The target was a methyltransferase family protein from Flavobacteriaceae, and the chain modelled here may be only one domain of it. The binder was an 81-residue minibinder made of two helices joined by a glycine-rich loop. Every structure and every verdict on binding below was computed; nothing was measured in a laboratory.

Target sequence: MYKFFQHVKFLLKATNQHGVHSPFVYSYLTKCLYTKHRFHKRKTLNILLKSIDYFNVERVRTNDSGAISQMITEHYPKVSIIESKTDLIFLKKPEKPLIAQILSSTNSISNDCILLIDNIYLDAEHKNIWNDLKNNNRVSVTIDMFYCGAVFFRKEQEKEHFKIRV

Starting binder sequence: DDEEYDFEEEIFDEKDAFVAEFQREIAEYLEYNHNGHGGGGGEDSEAYRRFRERQLRKLFRRLFPLYERMRRERRRLRRRR

The predicted pose of the binder on its target:
Amino acid sequence: MYKFFQHVKFLLKATNQHGVHSPFVYSYLTKCLYTKHRFHKRKTLNILLKSIDYFNVERVRTNDSGAISQMITEHYPKVSIIESKTDLIFLKKPEKPLIAQILSSTNSISNDCILLIDNIYLDAEHKNIWNDLKNNNRVSVTIDMFYCGAVFFRKEQEKEHFKIRV
Amino acid sequence: DDEEYDFEEEIFDEKDAFVAEFQREIAEYLEYNHNGHGGGGGEDSEAYRRFRERQLRKLFRRLFPLYERMRRERRRLRRRR
């Protein structure tokens, strides 16, 4: 029930590239998210695999036990799944302790790191964790795509939050 | 690999289409009335309010069966376990 009606609310507020004035975000939408290539039926996993290519990701951290890691390495054999300094962090859901650990370490997040979080609308608790994350001082840009959220830490960008129809 | 994910995303794609149609109808109404009528009848007019209400009822009429279909399918998947 929660997710069903939150999707309607999201769709009424969401925009596409025409509502975006950030060159970084516009490029991500038009050159990555909106391309026709389809890696996977699940929207989050399709976004993940497209983002690995677009950002030239070499090192991925994930909280998945195996299936997502295997999928990534099958599509991108040169990508390393590691716990240290990474180009992309993928979380299967919002987890408050893990997010706090990621955000508190100066060495965990490079300027160009992307944090991609699945299931941000699964229930009210997940959505609250997402909302709290948007307000963190380390976070510059967030992109709420309903199925997942992307978080950026680029110091050169103004803090800004997008709802993007994908 | 999960049947539940496939079913949910199908429902969500249908919602996307219905909401997109709703938004198109509203935008076309406002564009037509902006071009054809100089009155202060924008988003606050009674005519617009009635039109928007009709479009909202149309949208919910389409959403309600989707919601009921999702509930039935989730019950079916739970019983299979």
């Amino acid at each position: 029930m929660y997710k069903f009606f939150q999707h309607v609310k999201f769709l009424l507020k969401a925009t596409n590239q025409h509502g975006v004035h950030s060159p970084f975000v516009y490029s991500y939408l038009t050159k990555c998210l909106y391309t026709k290539h389809r890696f996977h039926k699940r929207k989050t996993l399709n976004i993940l695999l497209k983002s690995i290519d677009y950002f030239n990701v070499e090192r991925v951290r994930t909280n998945d036990s195996g299936a997502i890691s295997q999928m990534i390495t099958e599509h991108y054999p040169k990508v390393s799944i590691i716990e240290s300094k990474t180009d992309l962090i993928f979380l299967k859901k919002p987890e408050k302790p893990l997010i706090a650990q990621i955000l508190s370490s100066t060495n965990s997040i490079s300027n160009d790191c992307i944090l991609l979080i699945d299931n941000i609308y699964l229930d009210a608790e997940h959505k609250n964790i997402w909302n709290d994350l948007k307000n963190n001082n380390r976070v510059s840009v967030t992109i709420d795509m309903f199925y997942c959220g992307a978080v950026f830490f680029r110091k050169e960008q103004e803090k800004e939050h997008f709802k993007i129809r994908v | 690999d999960d049947e539940e994910y496939d079913f949910e995303e199908e429902i969500f794609d249908e919602k996307d289409a219905f909401v997109a149609e709703f938004q198109r109808e509203i935008a076309e109404y406002l564009e037509y009335n902006h071009n054809g009528h100089g009155g202060g009848g924008g988003e606050d007019s009674e005519a617009y309010r009635r039109f928007r209400e009709r479009q909202l009822r149309k949208l919910f009429r389409r959403l309600f069966p989707l919601y009921e279909r999702m509930r039935r399918e989730r019950r079916r998947l739970r019983r299979r376990r």

In the starting model, both binder helices lay against the target's N-terminal helix, a stretch that mixes greasy residues (F4, F5, V8, L11, L12) with basic ones (K3, H7). The binder's first helix, rich in acidic residues, also reached the target's basic K41–K43 segment and R165 near its far end. There, E8 paired with the target's K3, D13 with K43 and D16 with R165, while F12 sat among K3, F4, H7, F146 and Y147. The second helix added a mostly greasy face, with L63, L66, Y67 and M70 resting on V8, F4, F5 and M1. This was the first working design, the one each new variant was compared with until a better one replaced it.

The first variant carried a single mutation, Y67→H, on the binder's second helix. Y67 had lain against the target's M1, F4 and F5. The interface with the target after Y67→H was plausibly more stable than in the working design, so the mutation was carried forward. H67 still touched F4 and F5 but lost M1. Histidine keeps an aromatic ring that can sit against phenylalanines, which may be why the swap was tolerated; the contacts do not show why it came out ahead.

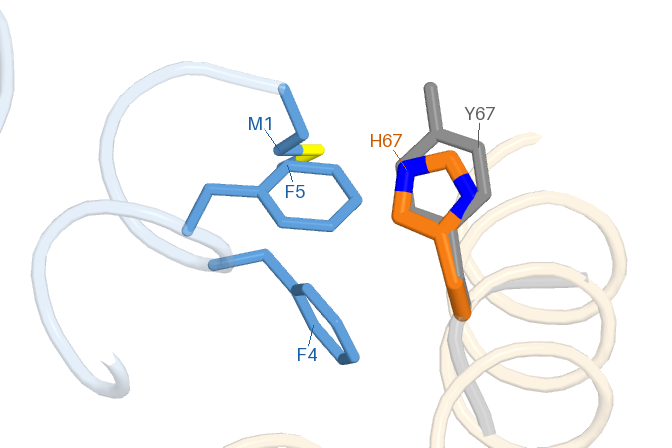
Close-up of Y67→H, with the old side chain in gray, the new one in orange and the target's M1, F4 and F5 in blue. The close-ups each come from a single predicted structure, whose polar contacts are dashed; some don't hold up in repeat predictions, and the text doesn't count them.

The next variant combined three mutations on the first helix, E9→D/D16→Y/Q23→Y. E9 had touched the target's R42 and K43, its side chain hydrogen-bonding to the backbone of K43. D16 had formed a salt bridge with R165 and rested on L11, and Q23 had hydrogen-bonded to R165 and to the backbone of L11. Relative to the working design, the trio seemed to strongly disfavor complex formation with the target, and it was dropped. The model no longer gave a trustworthy placement of the binder, so no new contacts could be read. Replacing D16 removed a negative charge facing R165, which probably hurt, but the three mutations cannot be separated.

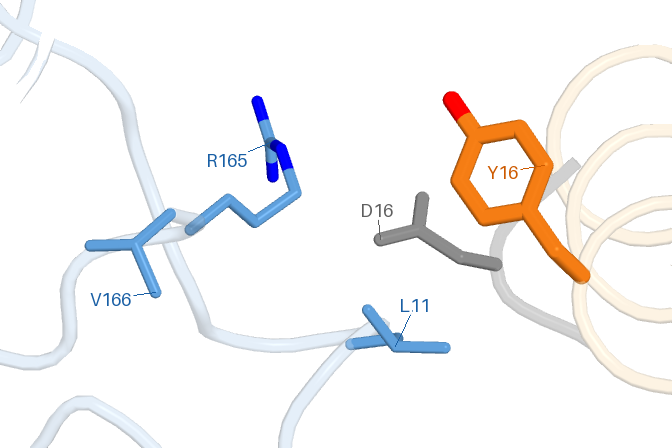
Close-up of D16→Y, with the target's L11, R165 and V166.

F12→Y came next, again on the first helix. F12 had filled a pocket lined by the target's K3, F4, H7, F146 and Y147. F12→Y, compared with the working design, was predicted to reduce affinity for the target greatly, and F12 was kept. Y12 hydrogen-bonded to K3 and still touched H7, but its contacts with F4, F146 and Y147 were gone. Nearby, D6 lost K41, and E9 and K15 lost their hydrogen bonds to the backbones of K43 and F4. The likely reason is that the added hydroxyl was a poor fit for a largely greasy, aromatic pocket.

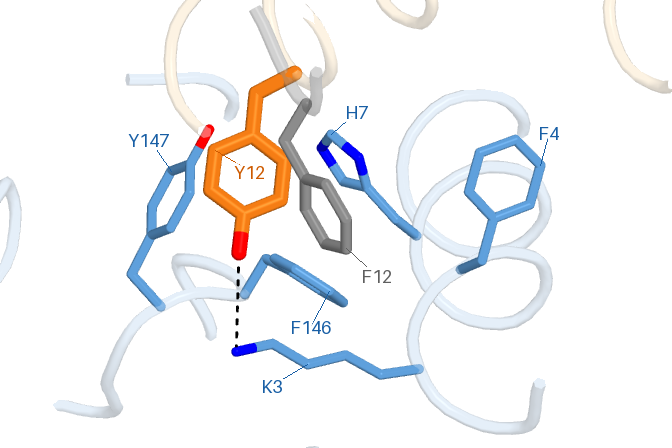
Close-up of F12→Y, with the target's K3, F4, H7, F146 and Y147.

The following variant made the mutation E8→D. E8 had both touched the target's K3 and formed a salt bridge with it. The interface with the target after E8→D was plausibly less stable, and the working design stood. D8 held no lasting contact with the target. Aspartate carries the same charge on a side chain one carbon shorter, so it may simply have fallen short of K3.

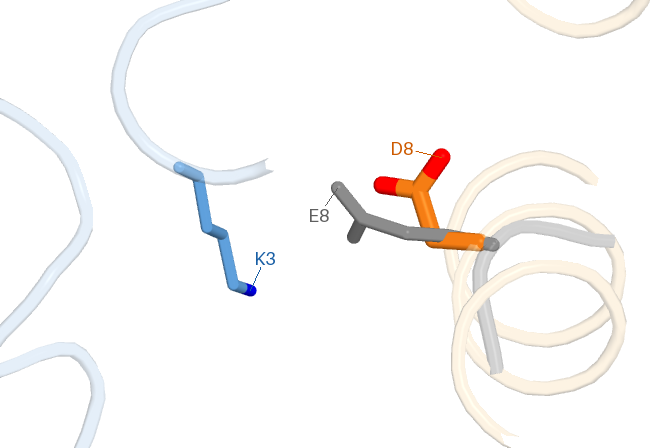
Close-up of E8→D, with the target's K3.

The same position was then given a large aromatic side chain, E8→W, in place of the glutamate that paired with K3. Relative to the working design, E8→W seemed to disfavor complex formation with the target, and by a wide margin, so E8 remained. The binder could not be placed with any confidence, leaving no contacts to interpret. Tryptophan has no negative charge to offer K3, which is the simplest explanation.

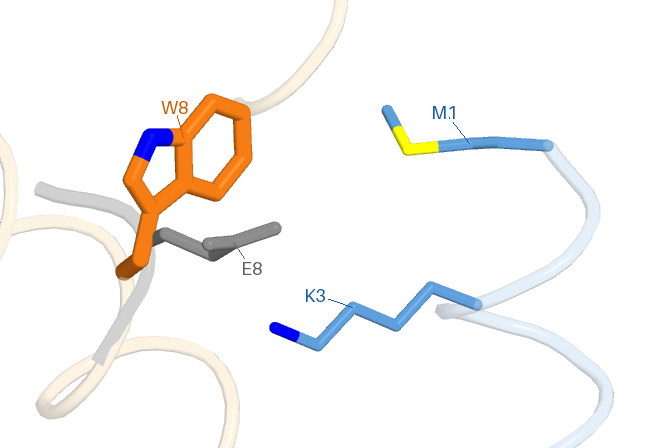
Close-up of E8→W, with the target's M1 and K3.

Attention returned to the aromatic pocket with F12→L, which replaced the ring that had touched K3, F4, H7, F146 and Y147 with a smaller, still greasy side chain. F12→L, compared with the working design, was predicted to reduce affinity for the target severely, and it was not kept. Here too the predicted placement was unreliable. Leucine is greasy but has no ring and less bulk, so it probably filled the pocket poorly.

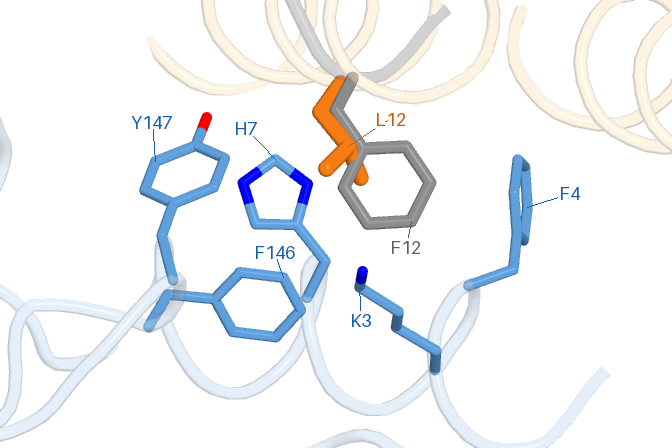
Close-up of F12→L, with the target's K3, F4, H7, F146 and Y147.

Next came D6→K, near the start of the first helix. D6 had touched the target's K41 and formed a salt bridge with it. The interface with the target after D6→K was plausibly far less stable, and D6 stayed. K6 kept no steady contact; E9 lost its hydrogen bond to the backbone of K43, although F64 on the second helix gained a contact with F5. Turning an attractive pair into two positive charges probably pushed this edge of the interface apart.

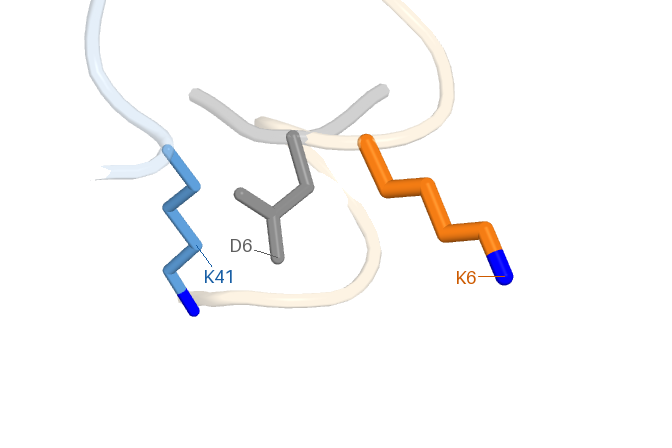
Close-up of D6→K, with the target's K41.

A triple variant followed on the first helix: E8→R/A20→P/F22→M. E8 had paired with the target's K3, A20 had come only marginally close to R165, and F22 had rested on L12. Relative to the working design, the combination seemed to disfavor complex formation with the target very strongly, and it was discarded. No dependable placement came out of the model. An arginine facing K3 sets like charges against each other, and proline tends to disrupt the middle of a helix. Either could have contributed, and the variant cannot say which did.

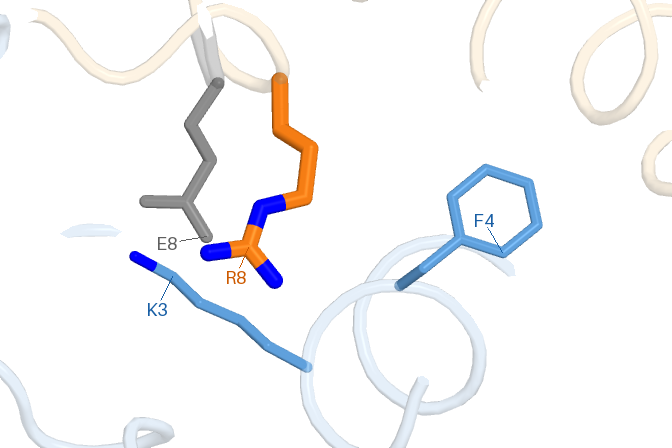
Close-up of E8→R, with the target's K3 and F4.

L66→W tested the second helix, where L66 had rested on the target's F4. L66→W, compared with the working design, was predicted to reduce affinity for the target by a large amount, so the leucine was retained. The binder's position again became uncertain. Tryptophan is also greasy but much larger, and it was probably too big for the space beside F4.

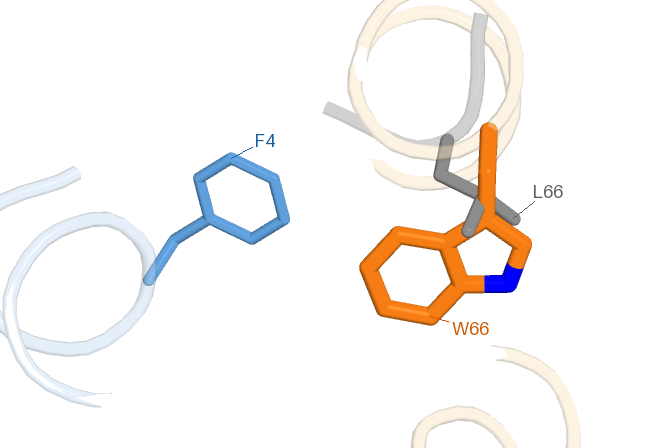
Close-up of L66→W, with the target's F4.

Position 6 was then revisited with D6→N, which replaced the aspartate paired with K41 by a neutral side chain of nearly the same size. The interface with the target after D6→N was plausibly more stable, and N6 entered the working design. N6 only grazed K41, but Y5 gained a hydrogen bond to N119 and E9 a contact with Y147. Those neighboring gains may have outweighed the lost salt bridge, though the contacts do not prove it.

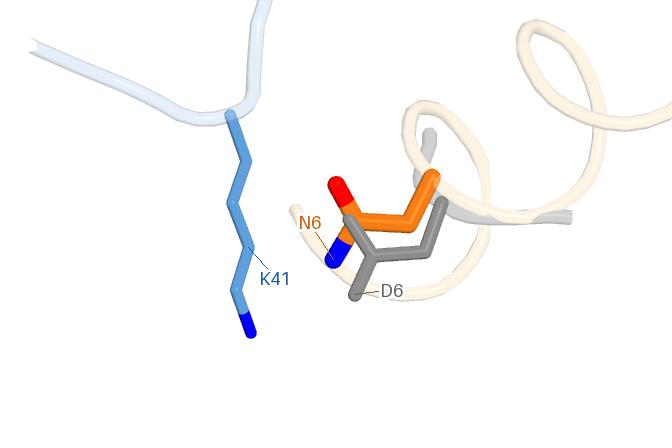
Close-up of D6→N, with the target's K41.

The next variant joined two mutations on the first helix with one on the second: K15→Q/F22→Y/H67→Y. K15 had touched the target's F4 and H7 and hydrogen-bonded to H7 and to the backbone of F4; F22 had rested on L12; H67 had lain against M1, F4 and F5. Relative to the working design, the trio seemed to favor complex formation with the target, and all three mutations were carried forward, returning position 67 to its original tyrosine. Q15 kept K15's contacts and added V8, while Y22 and Y67 touched the same residues as their predecessors. R71 gained M1, whereas R74 lost it and F12 lost F4. Removing a positive charge near the target's basic helix may have helped, but the gain belongs to the set.

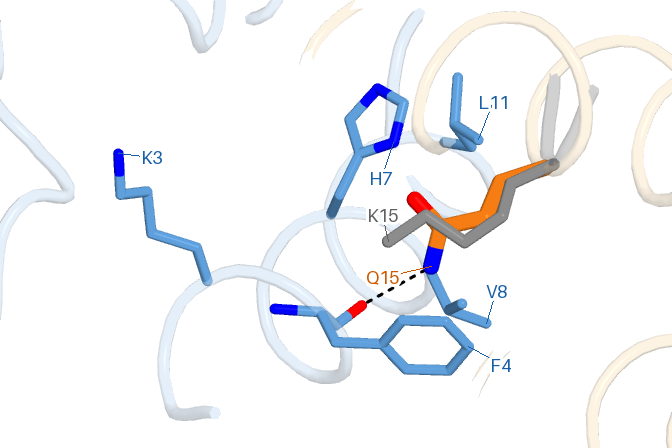
Close-up of K15→Q, with the target's K3, F4, H7, V8 and L11.

Another triple variant changed the first helix: Y5→Q/N6→Y/F12→R. Y5 had touched the target's R42 and hydrogen-bonded to N119, N6 had rested on K41, and F12 had occupied its pocket beside K3, H7, F146 and Y147. The combination, compared with the working design, was predicted to reduce affinity for the target drastically, and it was rejected. Q5 moved to R38, Y6 found no steady partner, and R12 ended up near K43, which is also positive. E8 lost its salt bridge with K3, E9 lost Y147 and Q15 lost V8, while F60 gained F5. Charge repulsion at R12 is a plausible cause, but the mutations came together.

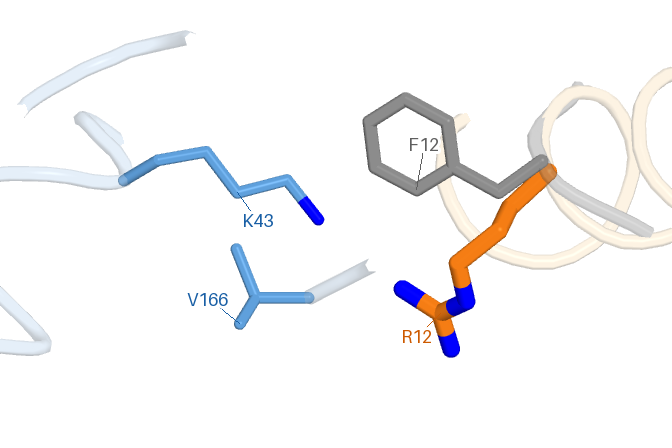
Close-up of F12→R, with the old binder laid onto the new pose and the target's K43 and V166.

Y67→F removed only the hydroxyl from the tyrosine that had touched M1, F4 and F5. The interface with the target after Y67→F was plausibly less stable, and Y67 was kept. F67 touched only M1. On the first helix, Y5 exchanged its hydrogen bond to N119 for one to the backbone of K43, D2 gained a salt bridge with R42, and E9 lost both the backbone of K43 and Y147. The polar part of the ring seems to matter here, though the contacts do not show how.

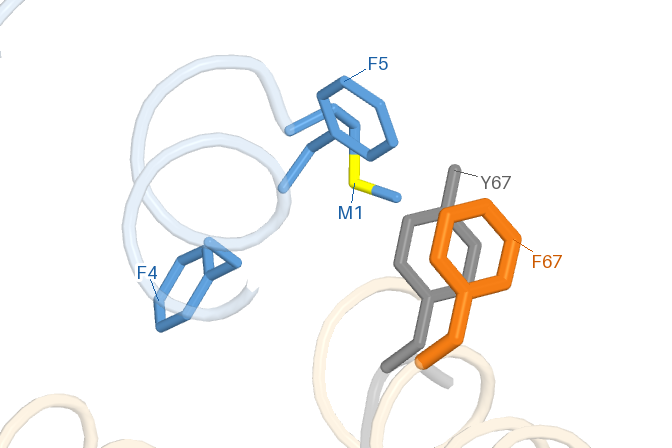
Close-up of Y67→F, with the target's M1, F4 and F5.

M70→F was made one helical turn further along, where M70 had rested on the target's M1 and F4. Relative to the working design, M70→F seemed to disfavor complex formation with the target to a large degree, and M70 stayed. F70 had no steady contact, and the whole binder was placed differently. Methionine is slender and flexible, so the bulkier, stiffer ring may not have fitted the same space.

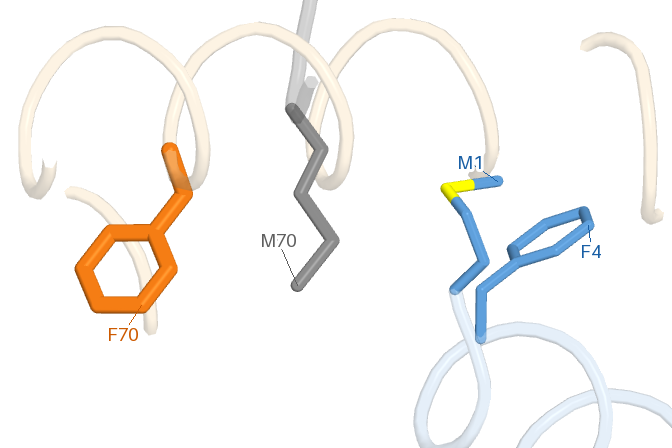
Close-up of M70→F, with the target's M1 and F4.

R74→P altered a residue near the edge of the interface, where R74 had come only marginally close to M1. R74→P, compared with the working design, was predicted to reduce affinity for the target markedly, and the arginine remained. P74 touched nothing steadily, and contacts were lost elsewhere: Y5 with N119, Q15 with V8 and R71 with M1. Since R74 itself contributed so little, the likelier culprit is proline's tendency to break a helix.

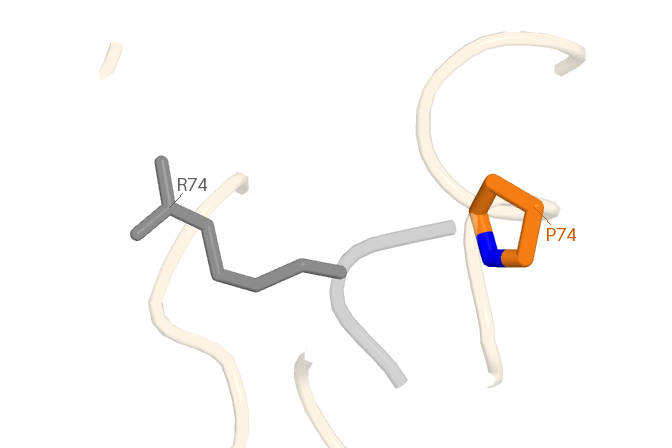
Close-up of R74→P, with the old binder laid onto the new pose and no target residue close enough to be drawn.

The best design overall was therefore the one that held D6→N and K15→Q/F22→Y, with tyrosine back at position 67. It was predicted to be far better than the start, with a confidently modelled interface.

Final binder sequence: DDEEYNFEEEIFDEQDAFVAEYQREIAEYLEYNHNGHGGGGGEDSEAYRRFRERQLRKLFRRLFPLYERMRRERRRLRRRR

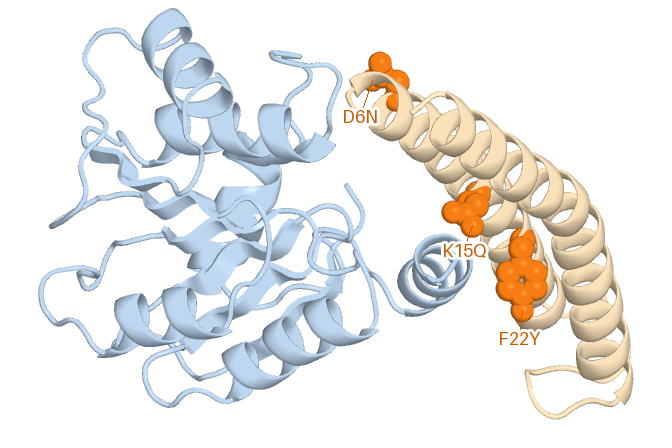
The whole final complex, with the target in pale blue, the binder in pale orange and the side chains that differ from the start as orange spheres.

Taken together, the predictions favored a binder that matches this target's mix of greasy and basic surface. At position 12 they favored phenylalanine, set among K3, H7, F146 and Y147: tyrosine and leucine each did much worse alone, and arginine failed as part of a set. At position 8 they favored glutamate for K3; aspartate was worse and tryptophan far worse, while arginine failed only in company. Position 6, facing K41, suited a neutral asparagine better than aspartate, and lysine was strongly disfavored.

On the second helix, the predictions favored leucine at 66 and methionine at 70, where bulkier aromatic side chains did badly. Position 67 accepted tyrosine or histidine but not phenylalanine, which suggests a ring with some polarity. Glutamine at 15 and tyrosine at 22 belonged to a successful set, so their separate worth is unknown. D16 and Q23, which reach R165, are sensible to keep, but the evidence comes only from a combined change. D13, paired with K43, was never tested. What to avoid is clearer: added positive charge facing K3 or K41, oversized side chains against F4, and proline within the helices, even where the residue it replaces hardly meets the target.